The binder covers a stretch of β-strand on an insect 5-hydroxyisourate hydrolase, along with neighboring loops and short helices. This surface mixes exposed backbone with aromatic, aliphatic and charged side chains.

The target sequence is: MNDIDVVKFNNRLSVIENHLNASTQFRQNIPITMASAKPPITTHVLDTSRGTPVTGLQVSLYKLIDGRWTYINEGVTNSDGRFGNFLERSDFTPGRYKLHYDVDRFFEARKQDTLYPFIEIVFDCRAPNDHYHVPLLLSPFGYTTYRGT

The starting antibody Fv is: VH: DVQLQESGPSLVKPSQTLSLTCSVTGDSVSLGPWSWIRKFPGNRLEYMGYVNFGGSTSYNPSLKSRISITRDTSKNQYYLDLNSVTTEDTATYYCANQNLGYWGQGTLVTVSA VL: DIVLTQSPATLSVTPGNSVSLSCRASQSVELQLHWYQQKSHESPRLLIKYASMRESGIPSRFSGSGSGTDFTLSINSVETEDFGMYFCQQSQDKPYTFGGGTKLEIK

Here is the predicted structure of the unmutated complex.
Amino acid sequence: MNDIDVVKFNNRLSVIENHLNASTQFRQNIPITMASAKPPITTHVLDTSRGTPVTGLQVSLYKLIDGRWTYINEGVTNSDGRFGNFLERSDFTPGRYKLHYDVDRFFEARKQDTLYPFIEIVFDCRAPNDHYHVPLLLSPFGYTTYRGT
Amino acid sequence: DVQLQESGPSLVKPSQTLSLTCSVTGDSVSLGPWSWIRKFPGNRLEYMGYVNFGGSTSYNPSLKSRISITRDTSKNQYYLDLNSVTTEDTATYYCANQNLGYWGQGTLVTVSA
Amino acid sequence: DIVLTQSPATLSVTPGNSVSLSCRASQSVELQLHWYQQKSHESPRLLIKYASMRESGIPSRFSGSGSGTDFTLSINSVETEDFGMYFCQQSQDKPYTFGGGTKLEIK
């Protein structure tokens, strides 16, 4: 591939990226930024017992630094059950991370019993430029997680 | 138990740099983010910016290139530098932790000739 | 920038009565809306986070509600120690912004 073909190819990728970013902003009600990459770590919480997104669930991110869990940031899941403003791409480094979900507080507000005081998901982020989406499929007495996209 | 304390001059002349220190006890400044907020006369609050655990910063665009937030992990302190001040920068300055659950006592800085 | 408009600017109340303070956002902040109290000569104090989650140590007479663009801080049976300024703050989009405040004063 010569230099001219590389330039034309990169220009077309930029146009496609802008369309995808605009579509993502519309569906997620997130402002568009022209050079914005996906946040490095995001989560999505679904209530499998009701088939609905989990809204208002407090989620906190930690990183393992020098043998200790270091608090990074927190938020609550939105109307789609999503949160991802944990960490700016510029602050992201490879390492071991933990998401903490305050499920007891969430279920208590709904007057539901649960097995879980909280749920923690520990995962390794090995690629500095990757996106790590961590879904949580949640019910009062069971949960599943996996790496999403 | 986290405690924050602002220190620095109470009077700064126009065009100079306003420099404040926040001393943190009960937590490590290396484990940020750590924020600066100011309250103008008339009770308007402005979130100025923060410094994160990786050393990166996020600043309010209204302050443009005038603001710098830095830290010294050996002293467990972080700092605000605001360049080229005017009388419009007269305010009470607060340092605070990330979730704004812990605030310093605030320090009034007056900008006047 | 997301503008937070608080109303009323001043609210006069007799102790023992209940009040509601309004915060309206210029665009949706979902649940990323927080409430602070500031008494004279004190630093701001976080009361309610994420629209409705009362911070530890805050009396149960304080409660928050709302989502999206319209939010309310309610104080049931106002006590003399509750007089002061109340601010809302959003953490949905940078820069984070505060409302102009509501002054709660004795009638």

Numbering runs sequentially along each chain. Antibody residues carry a VH or VL label, and unlabeled residues belong to the target. All structures here are computer models, and the effects on binding are predicted from them rather than measured.

At the start, VH lies over T70, I72, L87 and D91, while VL covers E74 through N78 and reaches E88 and R105. Each mutant is built on and compared with the reference, the best design so far.

VL Y50I, in CDR-L2, is predicted to be tolerated. The tyrosine rests on E74, G75 and V76 and hydrogen bonds to E74. Isoleucine cannot make that bond but covers the same residues, which may be enough here. VL K49 also comes against E74, while VL Q32 loses its bond to the V76 backbone. The reference stays.

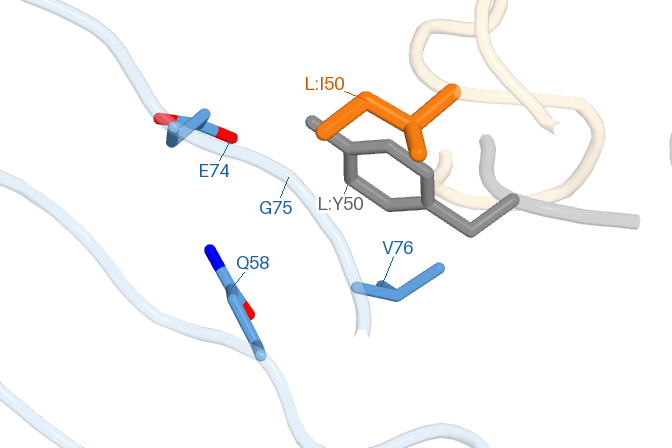
VL Y50I beside Q58, E74, G75 and V76, with the old side chain gray, the new one orange and target residues blue. The close-ups each come from a single predicted structure, whose polar contacts are dashed; the text counts only contacts that most of the models share.

VL S28A with VL E30V, both in CDR-L1, is predicted to be severely damaging. VL S28 has no lasting contact, whereas VL E30 lies against N78. Valine may suit that polar neighbor poorly, but the mutant cannot be placed reliably on the target, so the cause is uncertain. Both are dropped.

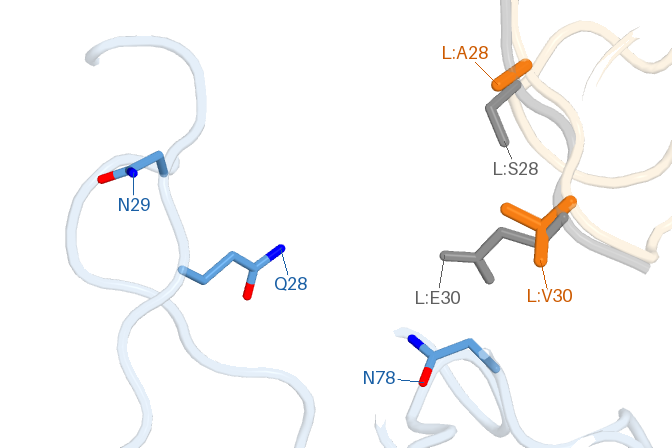
VL S28A and VL E30V with Q28, N29 and N78.

With VH L100K, in CDR-H3, predicted affinity rises. The leucine has no consistent partner, but lysine lies against Y71, plausibly using its long hydrocarbon stem while its charge stays solvated. Next door, VH N99 gains hydrogen bonds to Y71 and N73. Elsewhere, VH N52 lets go of D91 and VL L31 of V76, so the benefit may involve a broader resettling. This mutant becomes the reference.

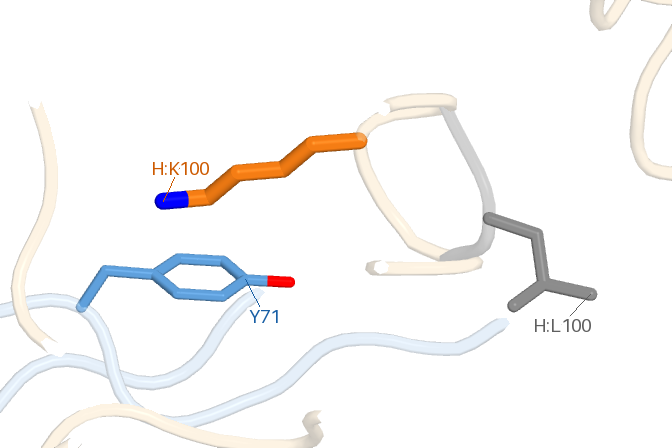
VH L100K near Y71, with the old binder laid onto the new pose.

The pair VH P33H (CDR-H1) and VH G55Y (CDR-H2) underperforms in silico. The proline only grazes N73, and histidine does the same to I72. The glycine brushes D91, while tyrosine finds no stable partner. Losing a flexible glycine might strain the loop, but the contacts offer no clear explanation, and neither replacement is kept.

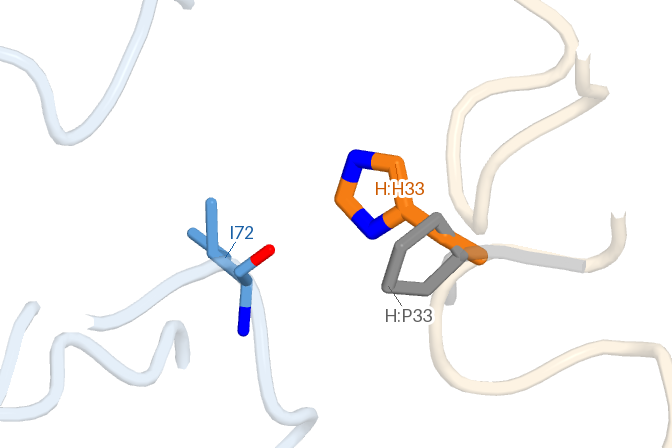
VH P33H next to I72.

Combining VL L31S in CDR-L1 with VL Y50K is predicted to destabilize the complex greatly. The leucine skims T55 and G56, and the tyrosine now covers Q58, G75 and V76 while bonding to E74. Both replacements give up hydrophobic surface, which could matter, but there is no trustworthy model of the bound mutant to show it. The reference is unchanged.

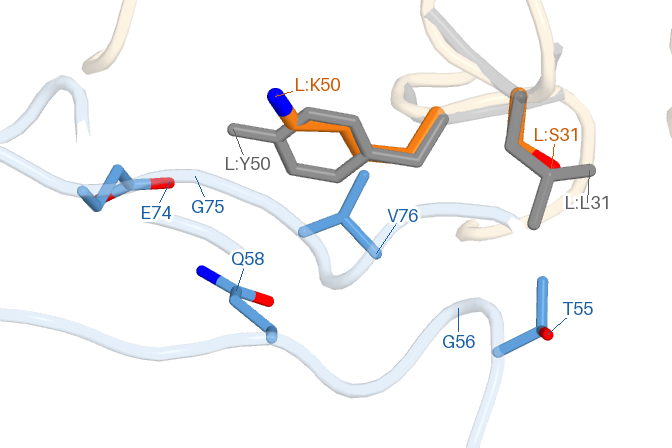
VL L31S and VL Y50K laid onto the earlier pose, with T55, G56, Q58, E74, G75 and V76.

Predicted affinity falls steeply with VL E30K plus VL K94Q, the latter in CDR-L3. In the reference, the glutamate hydrogen bonds to the side chain and backbone of S79, and the lysine only just reaches E88. One replacement reverses a charge and the other removes one. The mutant's position is too uncertain to interpret, and it is discarded. Both mutants altering VL E30 fare badly, though each carries a second change.

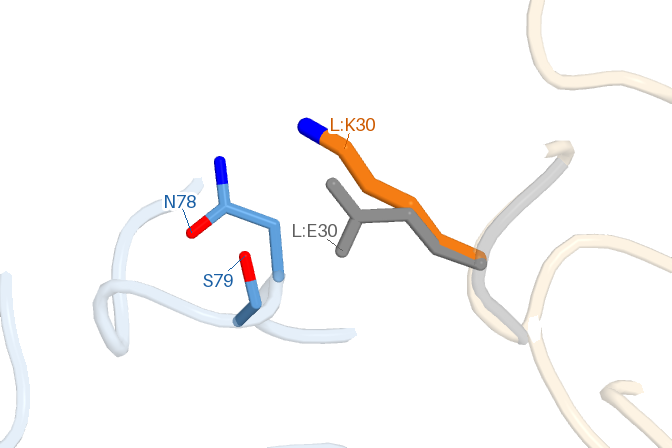
VL E30K laid onto the earlier pose, beside N78 and S79.

VH S30T together with VH L31Q, in CDR-H1, is predicted to stabilize the complex. Threonine lightly touches T70 and Y71, where serine had no steady contact. Glutamine keeps the leucine's contact with T70 and adds a hydrogen bond to the Y71 backbone. VH G32 also pairs backbone to backbone with Y71, and VH N52 regains its bond to D91. Satisfying the strand's exposed polar groups probably helps, though the credit cannot be divided between the replacements. Both enter the reference.

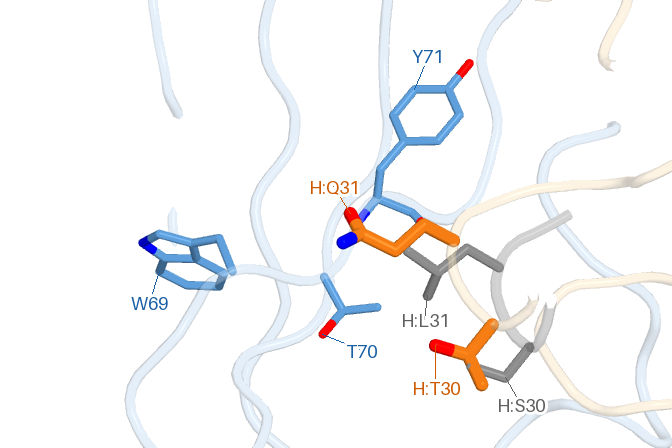
VH S30T and VH L31Q along W69, T70 and Y71.

VH Q31W is predicted to be damaging. Tryptophan still leans on T70, but the bonds from VH Q31 and VH G32 to the Y71 backbone disappear. Leucine also lacked these bonds, suggesting that hydrophobic bulk here is worth less than a slender polar side chain. Glutamine stays.

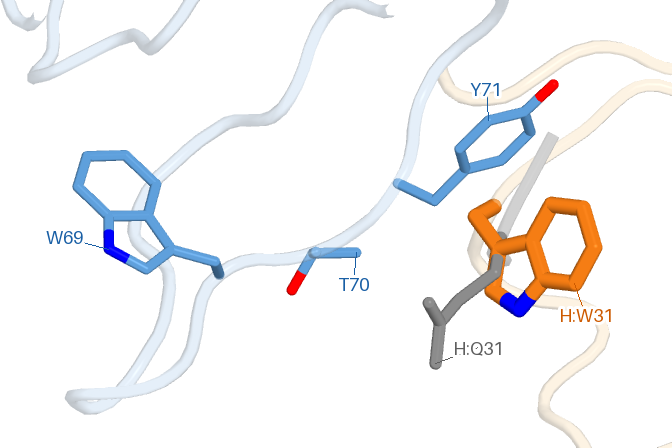
VH Q31W beside W69, T70 and Y71.

VH G32M with VH P33E leaves predicted affinity about level. Methionine meets Y71 through packing in place of the glycine's backbone bond, and glutamate loses the proline's faint contacts with I72 and N73. VH Q31 trades its bond to Y71 for one to T70, VH D27 forms a salt bridge with R68, and the bridge from VL K94 to E88 is lost. Gains and losses apparently cancel, so the reference holds.

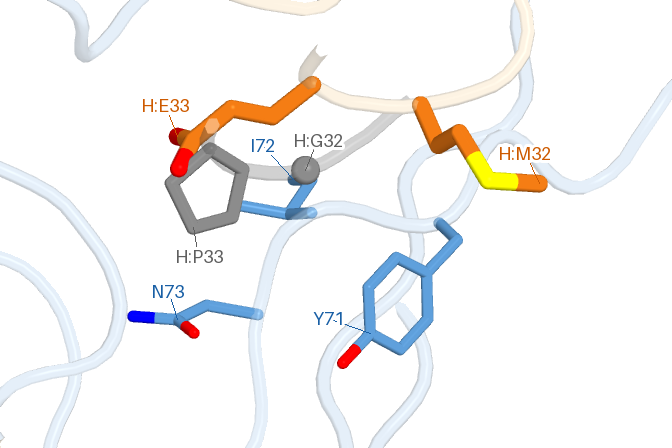
VH G32M and VH P33E with Y71, I72 and N73.

The CDR-H2 replacement VH G54A is predicted to be advantageous. Glycine hardly reaches D91, whereas alanine sits against it, with no other contact changing. The methyl group probably fills a small gap and may also steady the loop. Alanine is carried forward.

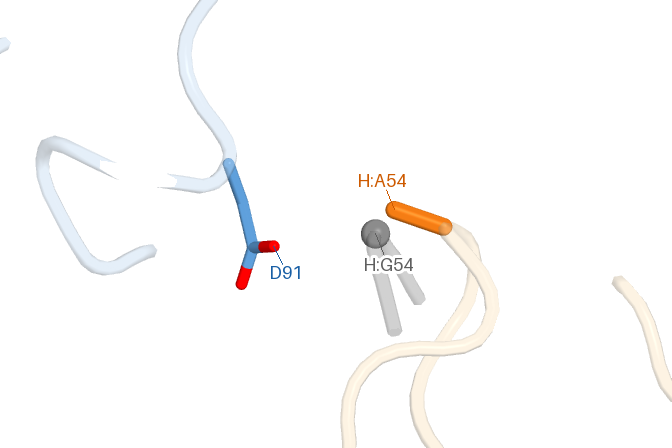
VH G54A next to D91.

Its neighbor VH F53G is predicted to destabilize the complex. The phenyl ring nestles among I72, L87 and D91, while glycine merely brushes T70 and Y71. VH Q31 also loses its packing and VH G32 its backbone bond. New contacts from VH P33, VH S56 and VH N99 do not appear to compensate for uncovering the hydrophobic patch, and phenylalanine is retained.

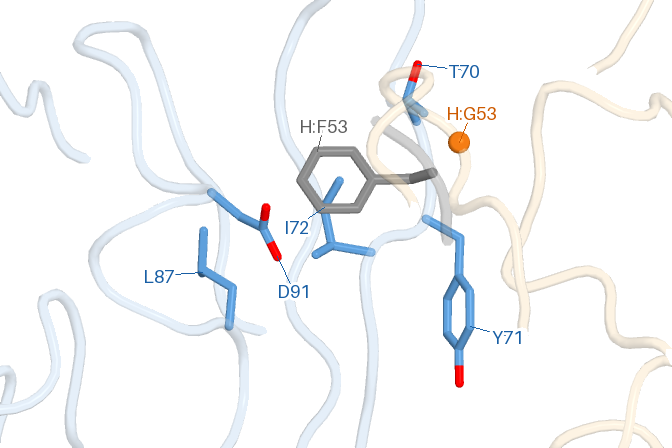
VH F53G with T70, Y71, I72, L87 and D91.

VH P33Q paired with VL R54L, in CDR-L2, is predicted to be tolerated. Glutamine remains peripheral, like the proline, just touching N73. Leucine preserves the hydrogen bond to R105, which uses the antibody's backbone and so need not depend on arginine. VH F53 slips off L87 at no evident overall cost. Neither replacement is adopted.

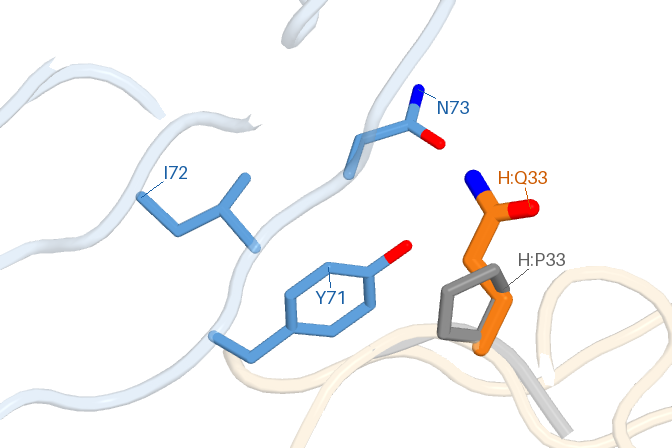
VH P33Q near Y71, I72 and N73.

In CDR-H3, VH G101A makes little difference in silico. Neither residue engages the target. VH N99 gains packing against Y71, while the framework residue VL K49 loses a salt bridge with E74. The reference keeps its glycine.

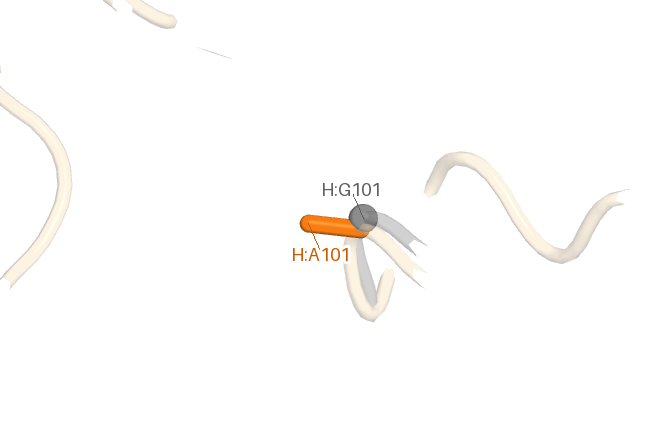
VH G101A, with no target residue close enough to be drawn.

For VL M53K, in CDR-L2, predicted affinity hardly moves. Methionine lies against Q58 and R105. Lysine, similarly long and flexible, still meets R105 and exchanges the Q58 contact for a hydrogen bond to the G56 backbone. The trade looks even, and methionine remains.

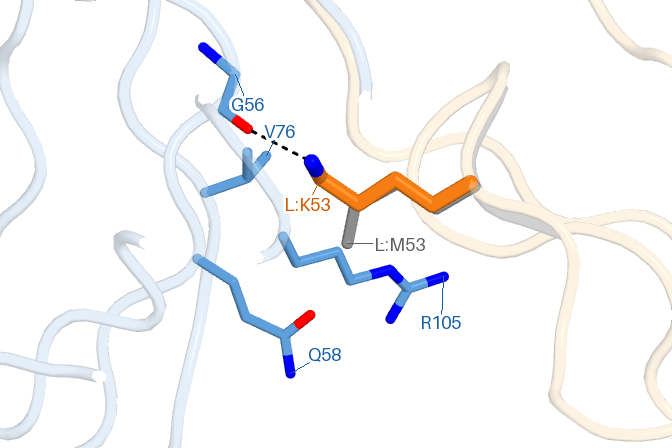
VL M53K among G56, Q58, V76 and R105.

VL Y50I, now made on the current reference, underperforms in silico. Tyrosine spans Q58, G75 and V76 and bonds to E74, but isoleucine reaches only V76, and VL M53 loses Q58 as well. Earlier, isoleucine preserved the tyrosine's whole footprint, which may explain why it was tolerated then. A replacement's effect can depend on the design around it. Tyrosine stays.

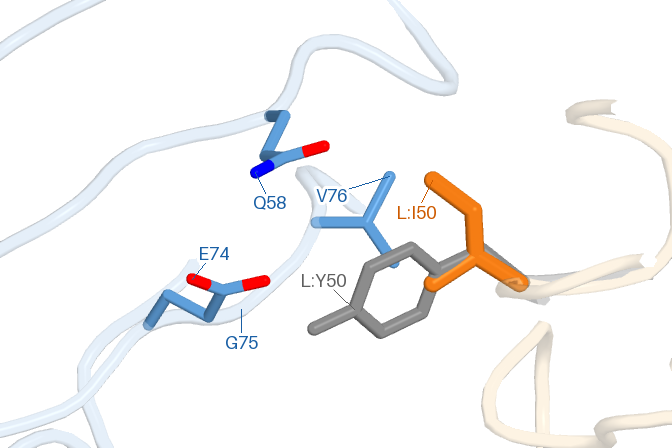
VL Y50I beside Q58, E74, G75 and V76.

The best design carries VH S30T, VH L31Q, VH G54A and VH L100K, with VL unchanged. It far outperforms the start in silico, and its interface is modelled with confidence.

Its sequence is: VH: DVQLQESGPSLVKPSQTLSLTCSVTGDSVTQGPWSWIRKFPGNRLEYMGYVNFAGSTSYNPSLKSRISITRDTSKNQYYLDLNSVTTEDTATYYCANQNKGYWGQGTLVTVSA VL: DIVLTQSPATLSVTPGNSVSLSCRASQSVELQLHWYQQKSHESPRLLIKYASMRESGIPSRFSGSGSGTDFTLSINSVETEDFGMYFCQQSQDKPYTFGGGTKLEIK

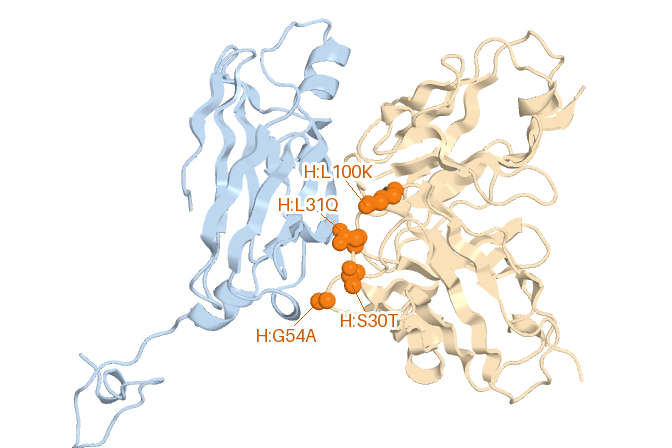
The whole final complex, with the target pale blue, the binder pale orange and side chains that differ from the start as orange spheres.

The predictions favor a binder that engages Y71 through both backbone and side chain, with glutamine at VH 31, lysine at VH 100 and hydrogen bonds from VH N99 to Y71 and N73. They favor an aromatic ring at VH 53 over I72 and L87, and alanine at VH 54 against D91, flanked by the hydrogen-bonding VH N52 and VH S56. Tyrosine at VL 50 suits Q58 and E74 through V76. There is more latitude at VH 101, VL 53 and VL 54, and the salt bridges to E74 and E88 can each be lost without a clear net penalty. The models argue against tryptophan at VH 31, removing the VH 53 side chain and shrinking VL Y50. On the weaker evidence of paired replacements, VL E30, VL L31 and VH G55 are also best left alone.